Substitutions in a minibinder against the RuBisCO chaperone RbcX

Target, cyanobacterial RbcX: MDLRQIAKDTTKTLISYLTYQAVRTVIGQLRETDPPRSFWLHQFSSKESIQDGEAYVQALFKEQPDLAFRILTVREHLAQEIADYLPEMLRSTMQQVNTEQRRQQLERMTHLSQDISSGQPEQWVDGEPADTDVEGN

Starting binder, 71 residues: NKNLNDDDLEKIFIKLVKNSIKLRKLIKEIDKESDSKKKKKLLIIAQKLKRKIKAFERIMKKEFKEFKKAQ

Backbone model:
Amino acid sequence: MDLRQIAKDTTKTLISYLTYQAVRTVIGQLRETDPPRSFWLHQFSSKESIQDGEAYVQALFKEQPDLAFRILTVREHLAQEIADYLPEMLRSTMQQVNTEQRRQQLERMTHLSQDISSGQPEQWVDGEPADTDVEGN
Amino acid sequence: NKNLNDDDLEKIFIKLVKNSIKLRKLIKEIDKESDSKKKKKLLIIAQKLKRKIKAFERIMKKEFKEFKKAQ
Repeated sequence: MDLRQIAKDTTKTLISYLTYQAVRTVIGQLRETDPPRSFWLHQFSSKESIQDGEAYVQALFKEQPDLAFRILTVREHLAQEIADYLPEMLRSTMQQVNTEQRRQQLERMTHLSQDISSGQPEQWVDGEPADTDVEGN
Repeated sequence: NKNLNDDDLEKIFIKLVKNSIKLRKLIKEIDKESDSKKKKKLLIIAQKLKRKIKAFERIMKKEFKEFKKAQ
């Protein structure tokens, strides 16, 4: 096991946990506003491996792009809450997560209009093998 | 401990992040270290932190199983 693999494993674990918490949050919100969609998302989450957060989000984009985008937004908010409690090193990790989310959101906005909530499978960091730094957002 | 609430999950997540920070800091030190003996010692410590990270990941996976069973 080399150092890059260890770093990628820890980043993937953090992102997957934040994704899991974001999904729980959105399911809870939908139970109040749209119970059929809440049930659907819960069932979808049982079929897809939520333990791999990036794969989960990619699969969700294919079926319900609006929910996938919403989950990414909630994940960013959860990441910022945690960053407020933790030291500078965590802030750097969370910046990587937030930068990729912003890049995806900007790409969706440059496709114009709200109608482009397409099921585009976004491979933001390609993240398993690549050790990607913060890009200019 | 089978019914984790939001506070319990937050505590588990914070521990995961703390160990992840330590691991990333240690990786930077390993990259800067030129002495192969010191590198080996640092790598052993990094593997211990990785085991702790995997232990917290198992707790996450257990929570996911209970989420699936709530069907």

The site is mostly helical, and the binder lays two helices along it. At one end are the target's Leu3, Ile6, Ala7 and Thr10. In the middle, Leu14, Tyr17 and Leu18 form a hydrophobic surface with Ile82, Leu86 and Leu90. At the other end, Tyr20, Arg24, Ile27, His42, Ser45 and the loop residues Ile50 and Gln51 meet the last turns of the binder's second helix. All structures and binding effects here are computed, and however plausible, none has been measured.

Each variant is compared with the reference, the best design so far, which at first is the starting binder.

K28E reverses the charge of Lys28, on the binder's first helix, which has no lasting contact with the target in the starting model. Predicted affinity stays about level. Glu28 finds no regular partner either, which probably explains the indifference to charge. The reference keeps lysine.

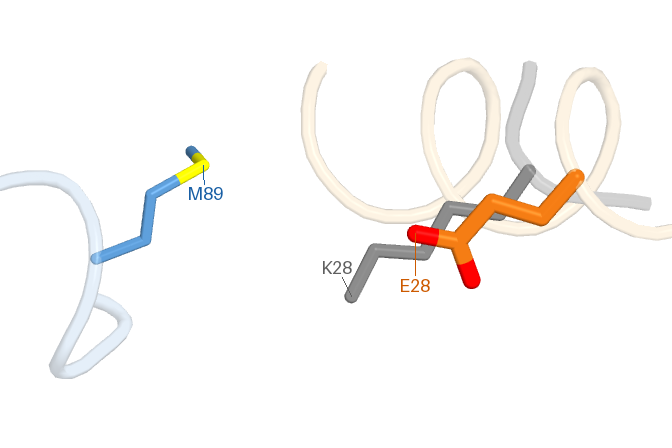
K28E near target Met89, with the old side chain in gray, the new one in orange and the target in blue. Dashes in these pictures mark polar contacts in a single prediction; a bond that most other predictions lack is treated as absent in the text.

K61P puts proline in the binder's second helix, where Lys61 only grazes target Gln51. The variant ranks worse and is dropped. It cannot be placed reliably on the target, so its contacts are unknown. Proline lacks the amide hydrogen needed for a helical hydrogen bond, and a disturbed helix is a likelier cause than the loss of so light a contact.

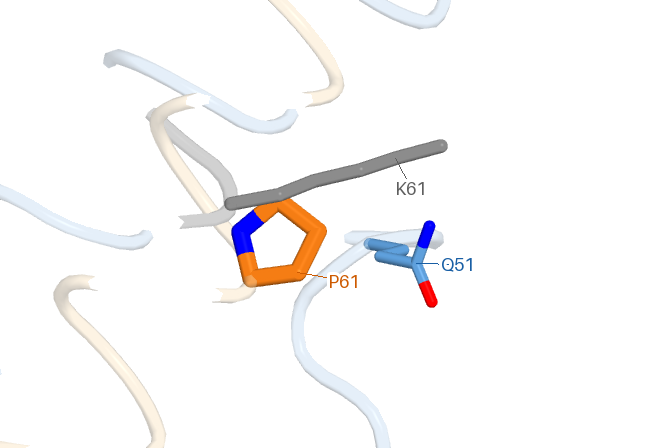
K61P beside target Gln51.

L23K replaces a leucine of the binder's first helix that rests against target Ile6 and Thr10. The substitution is predicted to weaken binding, and Leu23 stays. The model gives no dependable bound arrangement to inspect. A reasonable inference is that the isoleucine and the threonine methyl group offer a lysine little in exchange for the water its charge would have to shed.

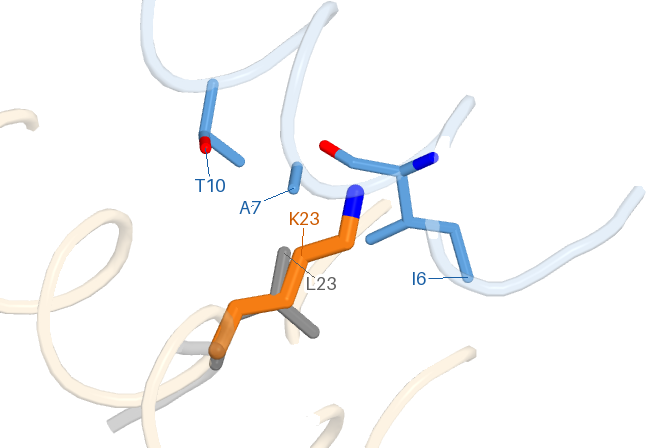
L23K with target Ile6, Ala7 and Thr10, the variant overlaid on the earlier design's pose.

Q71L changes the binder's C-terminal residue, which lies beyond the second helix against target His42. The ranking hardly moves, and the reference is unchanged. Leu71 only brushes His42. A chain end is often mobile and exposed, so the added hydrophobic surface may have nowhere to be buried.

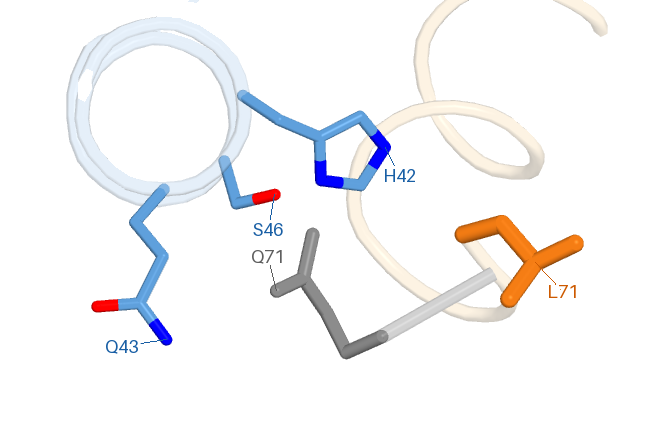
Q71L with target His42, Gln43 and Ser46.

M60L alters the binder's second helix where Met60 leans on target Tyr17. Predicted affinity rises sharply, and this variant becomes the reference. Leu60 meets the same tyrosine, while new contacts appear elsewhere: binder Leu23 reaches target Ala7, binder Glu57 reaches target Thr10, and binder Lys61 makes a backbone hydrogen bond with target Gln51. Leucine is shorter, branched and less flexible than methionine, and may let both helices settle more closely onto the target.

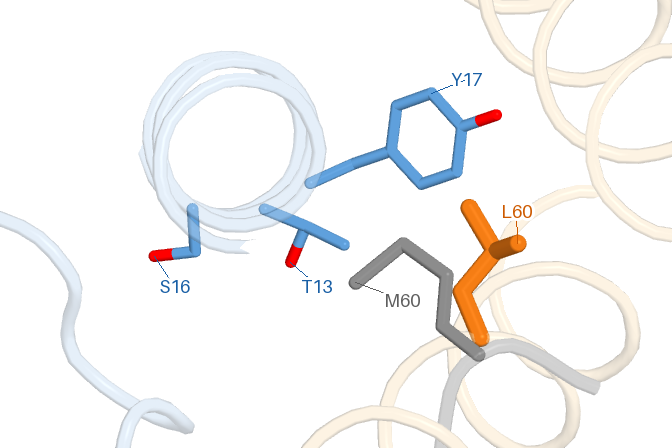
M60L with target Thr13, Ser16 and Tyr17.

F67M replaces an aromatic ring, late in the binder's second helix, that touches target Tyr20, Val23, Arg24 and Ser45. This variant is predicted to bind about as well as the reference, so it is not adopted. Met67 keeps Tyr20 and Ser45 but not the other partners. In this setting a flexible hydrophobic chain seems able to stand in for the ring without adding anything.

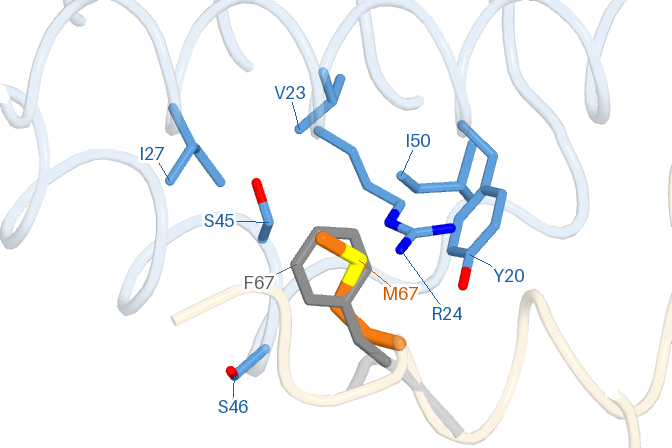
F67M with target Tyr20, Val23, Arg24, Ile27, Ser45, Ser46 and Ile50, the old binder overlaid on the new pose.

Q47D introduces a negative charge at Gln47, a residue of the binder's second helix with no consistent target partner. It is expected neither to help nor to hurt, and Gln47 remains. Asp47 also stays clear of the target. Aspartate is a poor helix former, but any such cost does not show here.

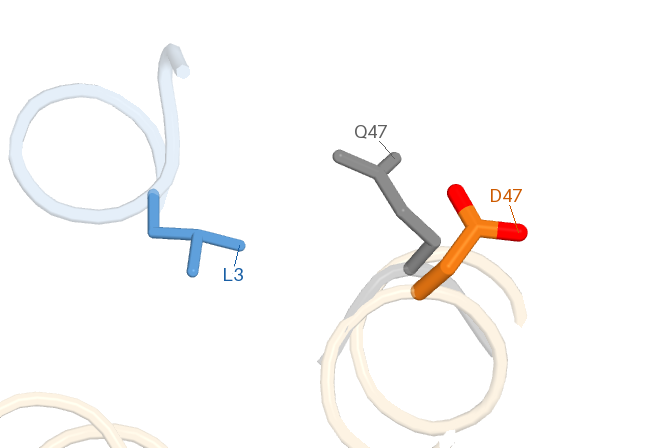
Q47D with target Leu3.

K69S shortens Lys69, at the end of the binder's second helix and out of regular contact with the target. The variant ranks alongside the reference and is set aside. Ser69 is equally uninvolved, suggesting that the interface needs neither length nor positive charge at this position.

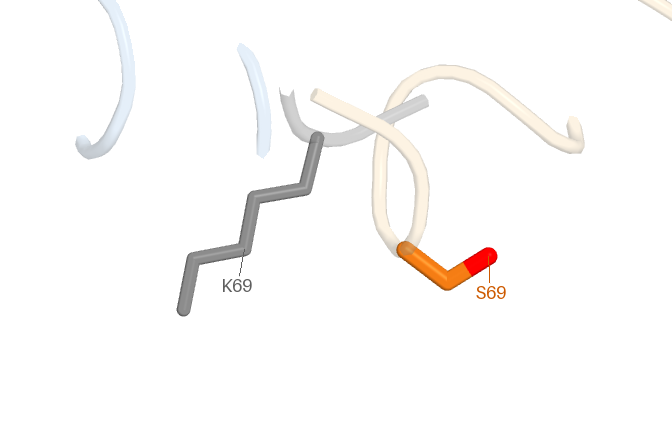
K69S, the old binder overlaid on the new pose, with no target residue near enough to draw.

F13Y adds a hydroxyl to Phe13 of the binder's first helix, whose ring sits among target Leu14, Tyr17, Leu18 and Ile82. Predicted binding is essentially unchanged, and phenylalanine is retained. Tyr13 keeps all these neighbors and forms a hydrogen bond to the backbone of Leu14. That bond may only repay the cost of bringing a polar group into a hydrophobic patch.

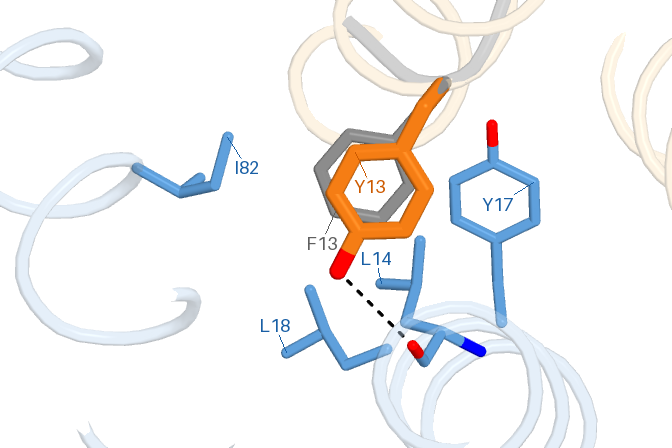
F13Y with target Leu14, Tyr17, Leu18 and Ile82, the old binder overlaid on the new pose.

F64M acts on the binder's second helix, where Phe64 contacts Ser16, Tyr17 and Tyr20 on a target helix and Ile50 and Gln51 in a target loop. The variant ranks far better and becomes the reference, now M60L+F64M. Met64 gives up Ile50 and keeps the rest. Backbone hydrogen bonds also appear between binder Glu63 and target Tyr20, and between binder Gln71 and target His42. The slimmer, more pliable side chain probably fits this space more easily, letting the end of the helix draw in.

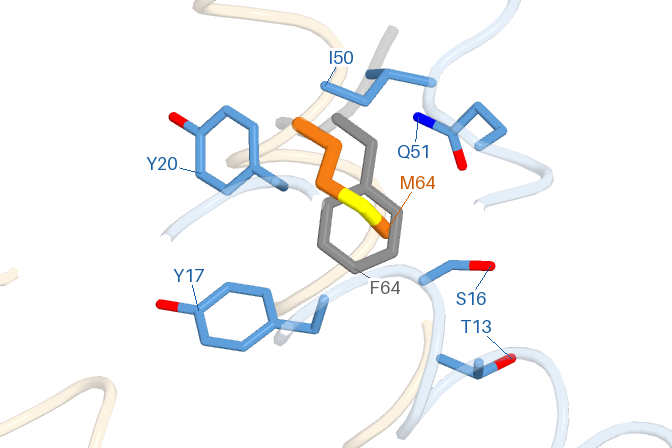
F64M with target Thr13, Ser16, Tyr17, Tyr20, Ile50 and Gln51.

V17A trims Val17, on the binder's first helix, which touches target Leu14 and Leu90. Predicted affinity holds roughly steady, and the valine stays. Ala17 touches Leu14 and Leu86. Nearby, binder Arg24 gains target Met89, while binder Ile21 loses target Leu90. The surface seems to accommodate the smaller residue by trading contacts of similar worth.

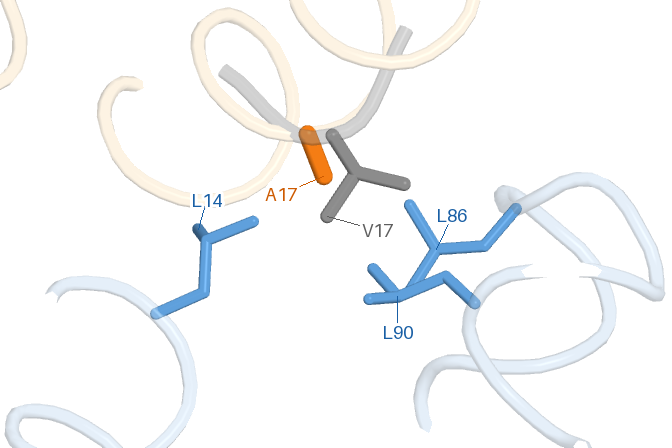
V17A with target Leu14, Leu86 and Leu90.

I53E places a carboxylate in the binder's second helix, where Ile53 lies against target Thr10. It is predicted to weaken binding greatly and is discarded. Glu53 still touches Thr10 and even forms a hydrogen bond with it, but binder Ile21, Leu23 and Lys61 lose their respective contacts with target Leu90, Ala7 and Thr13. A bond to a neutral hydroxyl probably cannot pay for partly burying a charge, and the scattered losses suggest that the binder shifts as a whole.

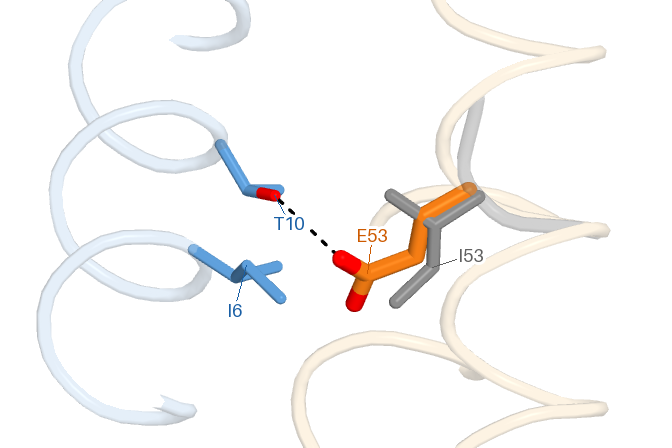
I53E with target Ile6 and Thr10.

Q71L is now tried on the M60L+F64M reference, where the binder's terminal Gln71 both rests on target His42 and makes a backbone hydrogen bond with it. The variant ranks about the same and is not kept. Leu71 has only a glancing contact with His42, and binder Phe67 loses touch with that histidine. These contacts at the rim of the site appear to contribute little.

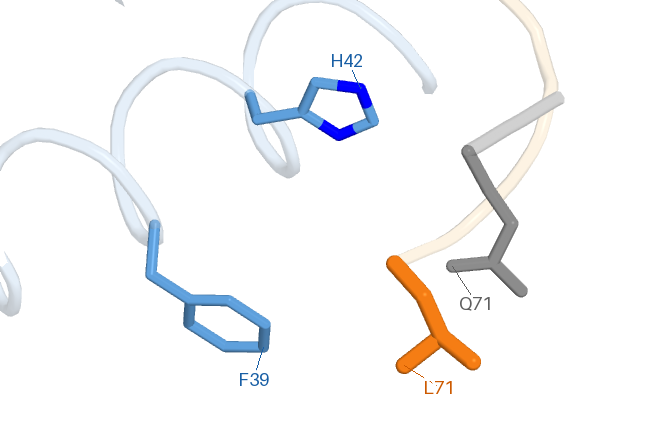
Q71L with target Phe39 and His42, the old binder overlaid on the new pose.

K68L swaps a charged side chain for a hydrophobic one near the end of the binder's second helix, where Lys68 just reaches target Ser46. No clear change in predicted binding follows, so lysine remains. Leu68 lies against target Ser45, Ser46 and Ile50. However, binder Glu63 loses its backbone hydrogen bond with target Tyr20, binder Phe67 leaves target Ser45, and binder Ile21 leaves target Leu90. The local gain and these losses plausibly cancel.

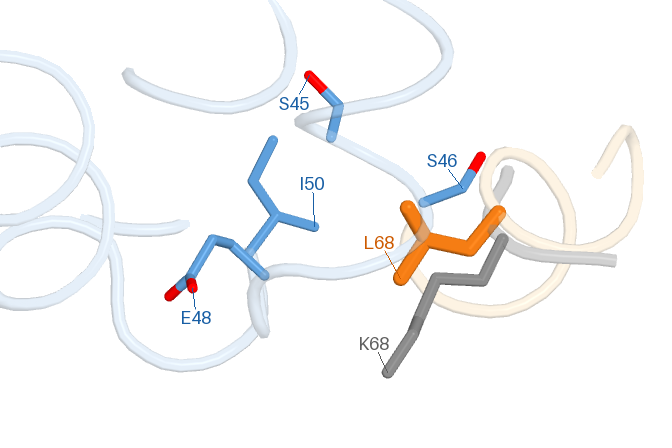
K68L with target Ser45, Ser46, Glu48 and Ile50, the old binder overlaid on the new pose.

R24E reverses the charge of the binder's Arg24, a first-helix residue that lies over target Ala7 and forms hydrogen bonds to its backbone and to target Thr11. The variant is predicted to bind much like the reference, which stands. Glu24 loses those interactions and only skims target Pro87 and Met89, and binder Ile21 parts from target Leu90. The contacts do not explain why this costs so little, though water may readily replace the arginine's hydrogen bonds.

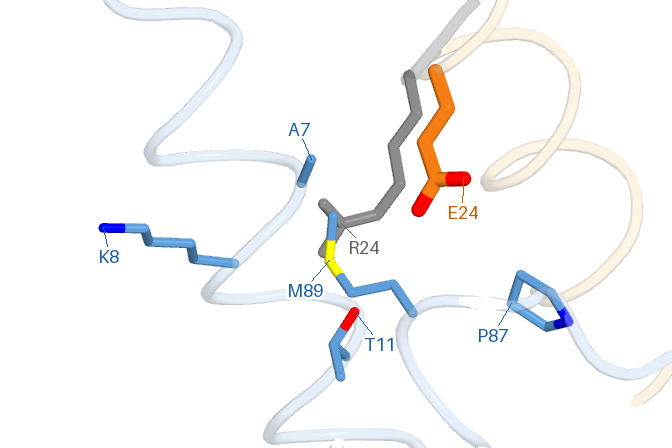
R24E with target Ala7, Lys8, Thr11, Pro87 and Met89.

F67M is now tried on the M60L+F64M reference, where the binder's Phe67 touches target Tyr20, Arg24, Ile27, His42 and Ser45. The substitution is predicted to strengthen binding and is carried forward. Met67 keeps Tyr20, Ile27 and Ser45, and exchanges Arg24 and His42 for the aliphatic Val23 and Ile50. This variant differs from the earlier, neutral F67M variant only at binder position 64, one helical turn away. Phe64 touched target Ile50 and Met64 does not, so removing that ring may have opened a hydrophobic space that Met67 can use.

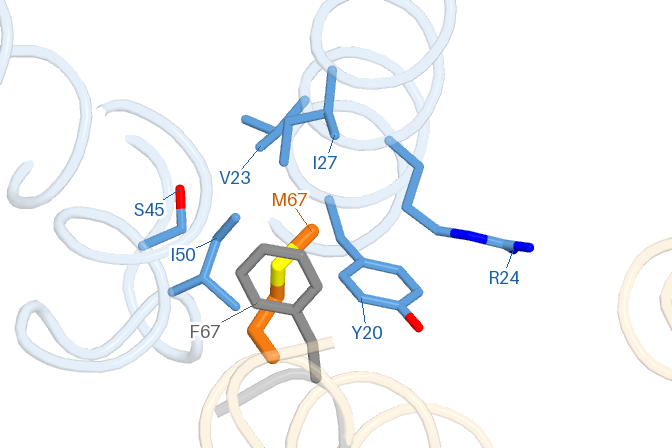
F67M with target Tyr20, Val23, Arg24, Ile27, Ser45 and Ile50, the old binder overlaid on the new pose.

D8E lengthens Asp8, early in the binder's first helix and without a persistent target contact. The ranking is about even, and aspartate is kept. Glu8 does not engage the target either, so an extra methylene with the same charge presumably has little to act on.

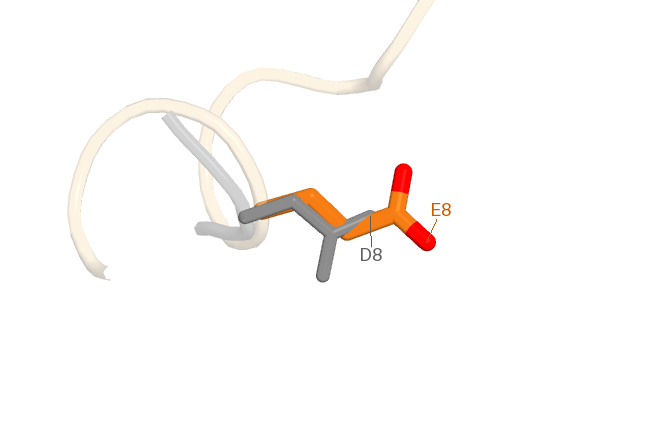
D8E, with no target residue near enough to draw.

The best design overall is M60L+F64M+F67M, which is predicted to bind far better than the starting binder and has a confidently modelled interface.

Its sequence: NKNLNDDDLEKIFIKLVKNSIKLRKLIKEIDKESDSKKKKKLLIIAQKLKRKIKAFERILKKEMKEMKKAQ

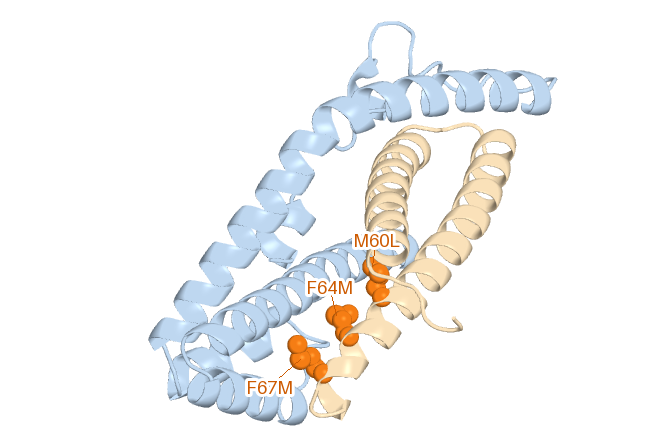
The whole final complex, with the target in pale blue, the binder in pale orange and the side chains that differ from the start as orange spheres.

Against this target, the predictions favor a stripe of hydrophobic, nonaromatic side chains on successive turns of the binder's second helix. Leucine at position 60 covers target Tyr17. Methionine at 64 fits among target Ser16, Tyr17, Tyr20 and Gln51, and methionine at 67 extends to target Val23, Ile27 and Ile50. Fit seems to matter more than bulk, and these positions are best considered together, since Met67 is expected to help only with Met64 in place.

Elsewhere in the final model, binder Phe13, Leu16 and Val17 gather around target Leu14, and tyrosine at 13 or alanine at 17 is tolerated without predicted gain. Binder Leu23, Ile27 and Ile53 cover the target helix from Leu3 to Thr10. Polar contacts accompany this core, including hydrogen bonds from binder Glu57 and Glu63 to target Thr10 and Tyr20, respectively. Binder Asp6, Lys28 and Lys50 form salt bridges with target Arg24, Glu128 and Asp2, in that order. The worth of these polar contacts is untested, as Lys28 was changed only in a design that lacked its bridge.

The predictions favor keeping binder positions 23 and 53 hydrophobic, and argue against lysine at 23, glutamate at 53 and proline within the second helix at 61. They show no benefit from the substitutions tried away from the interface or at its rim, and an added hydrogen bond or contact does not by itself raise predicted affinity.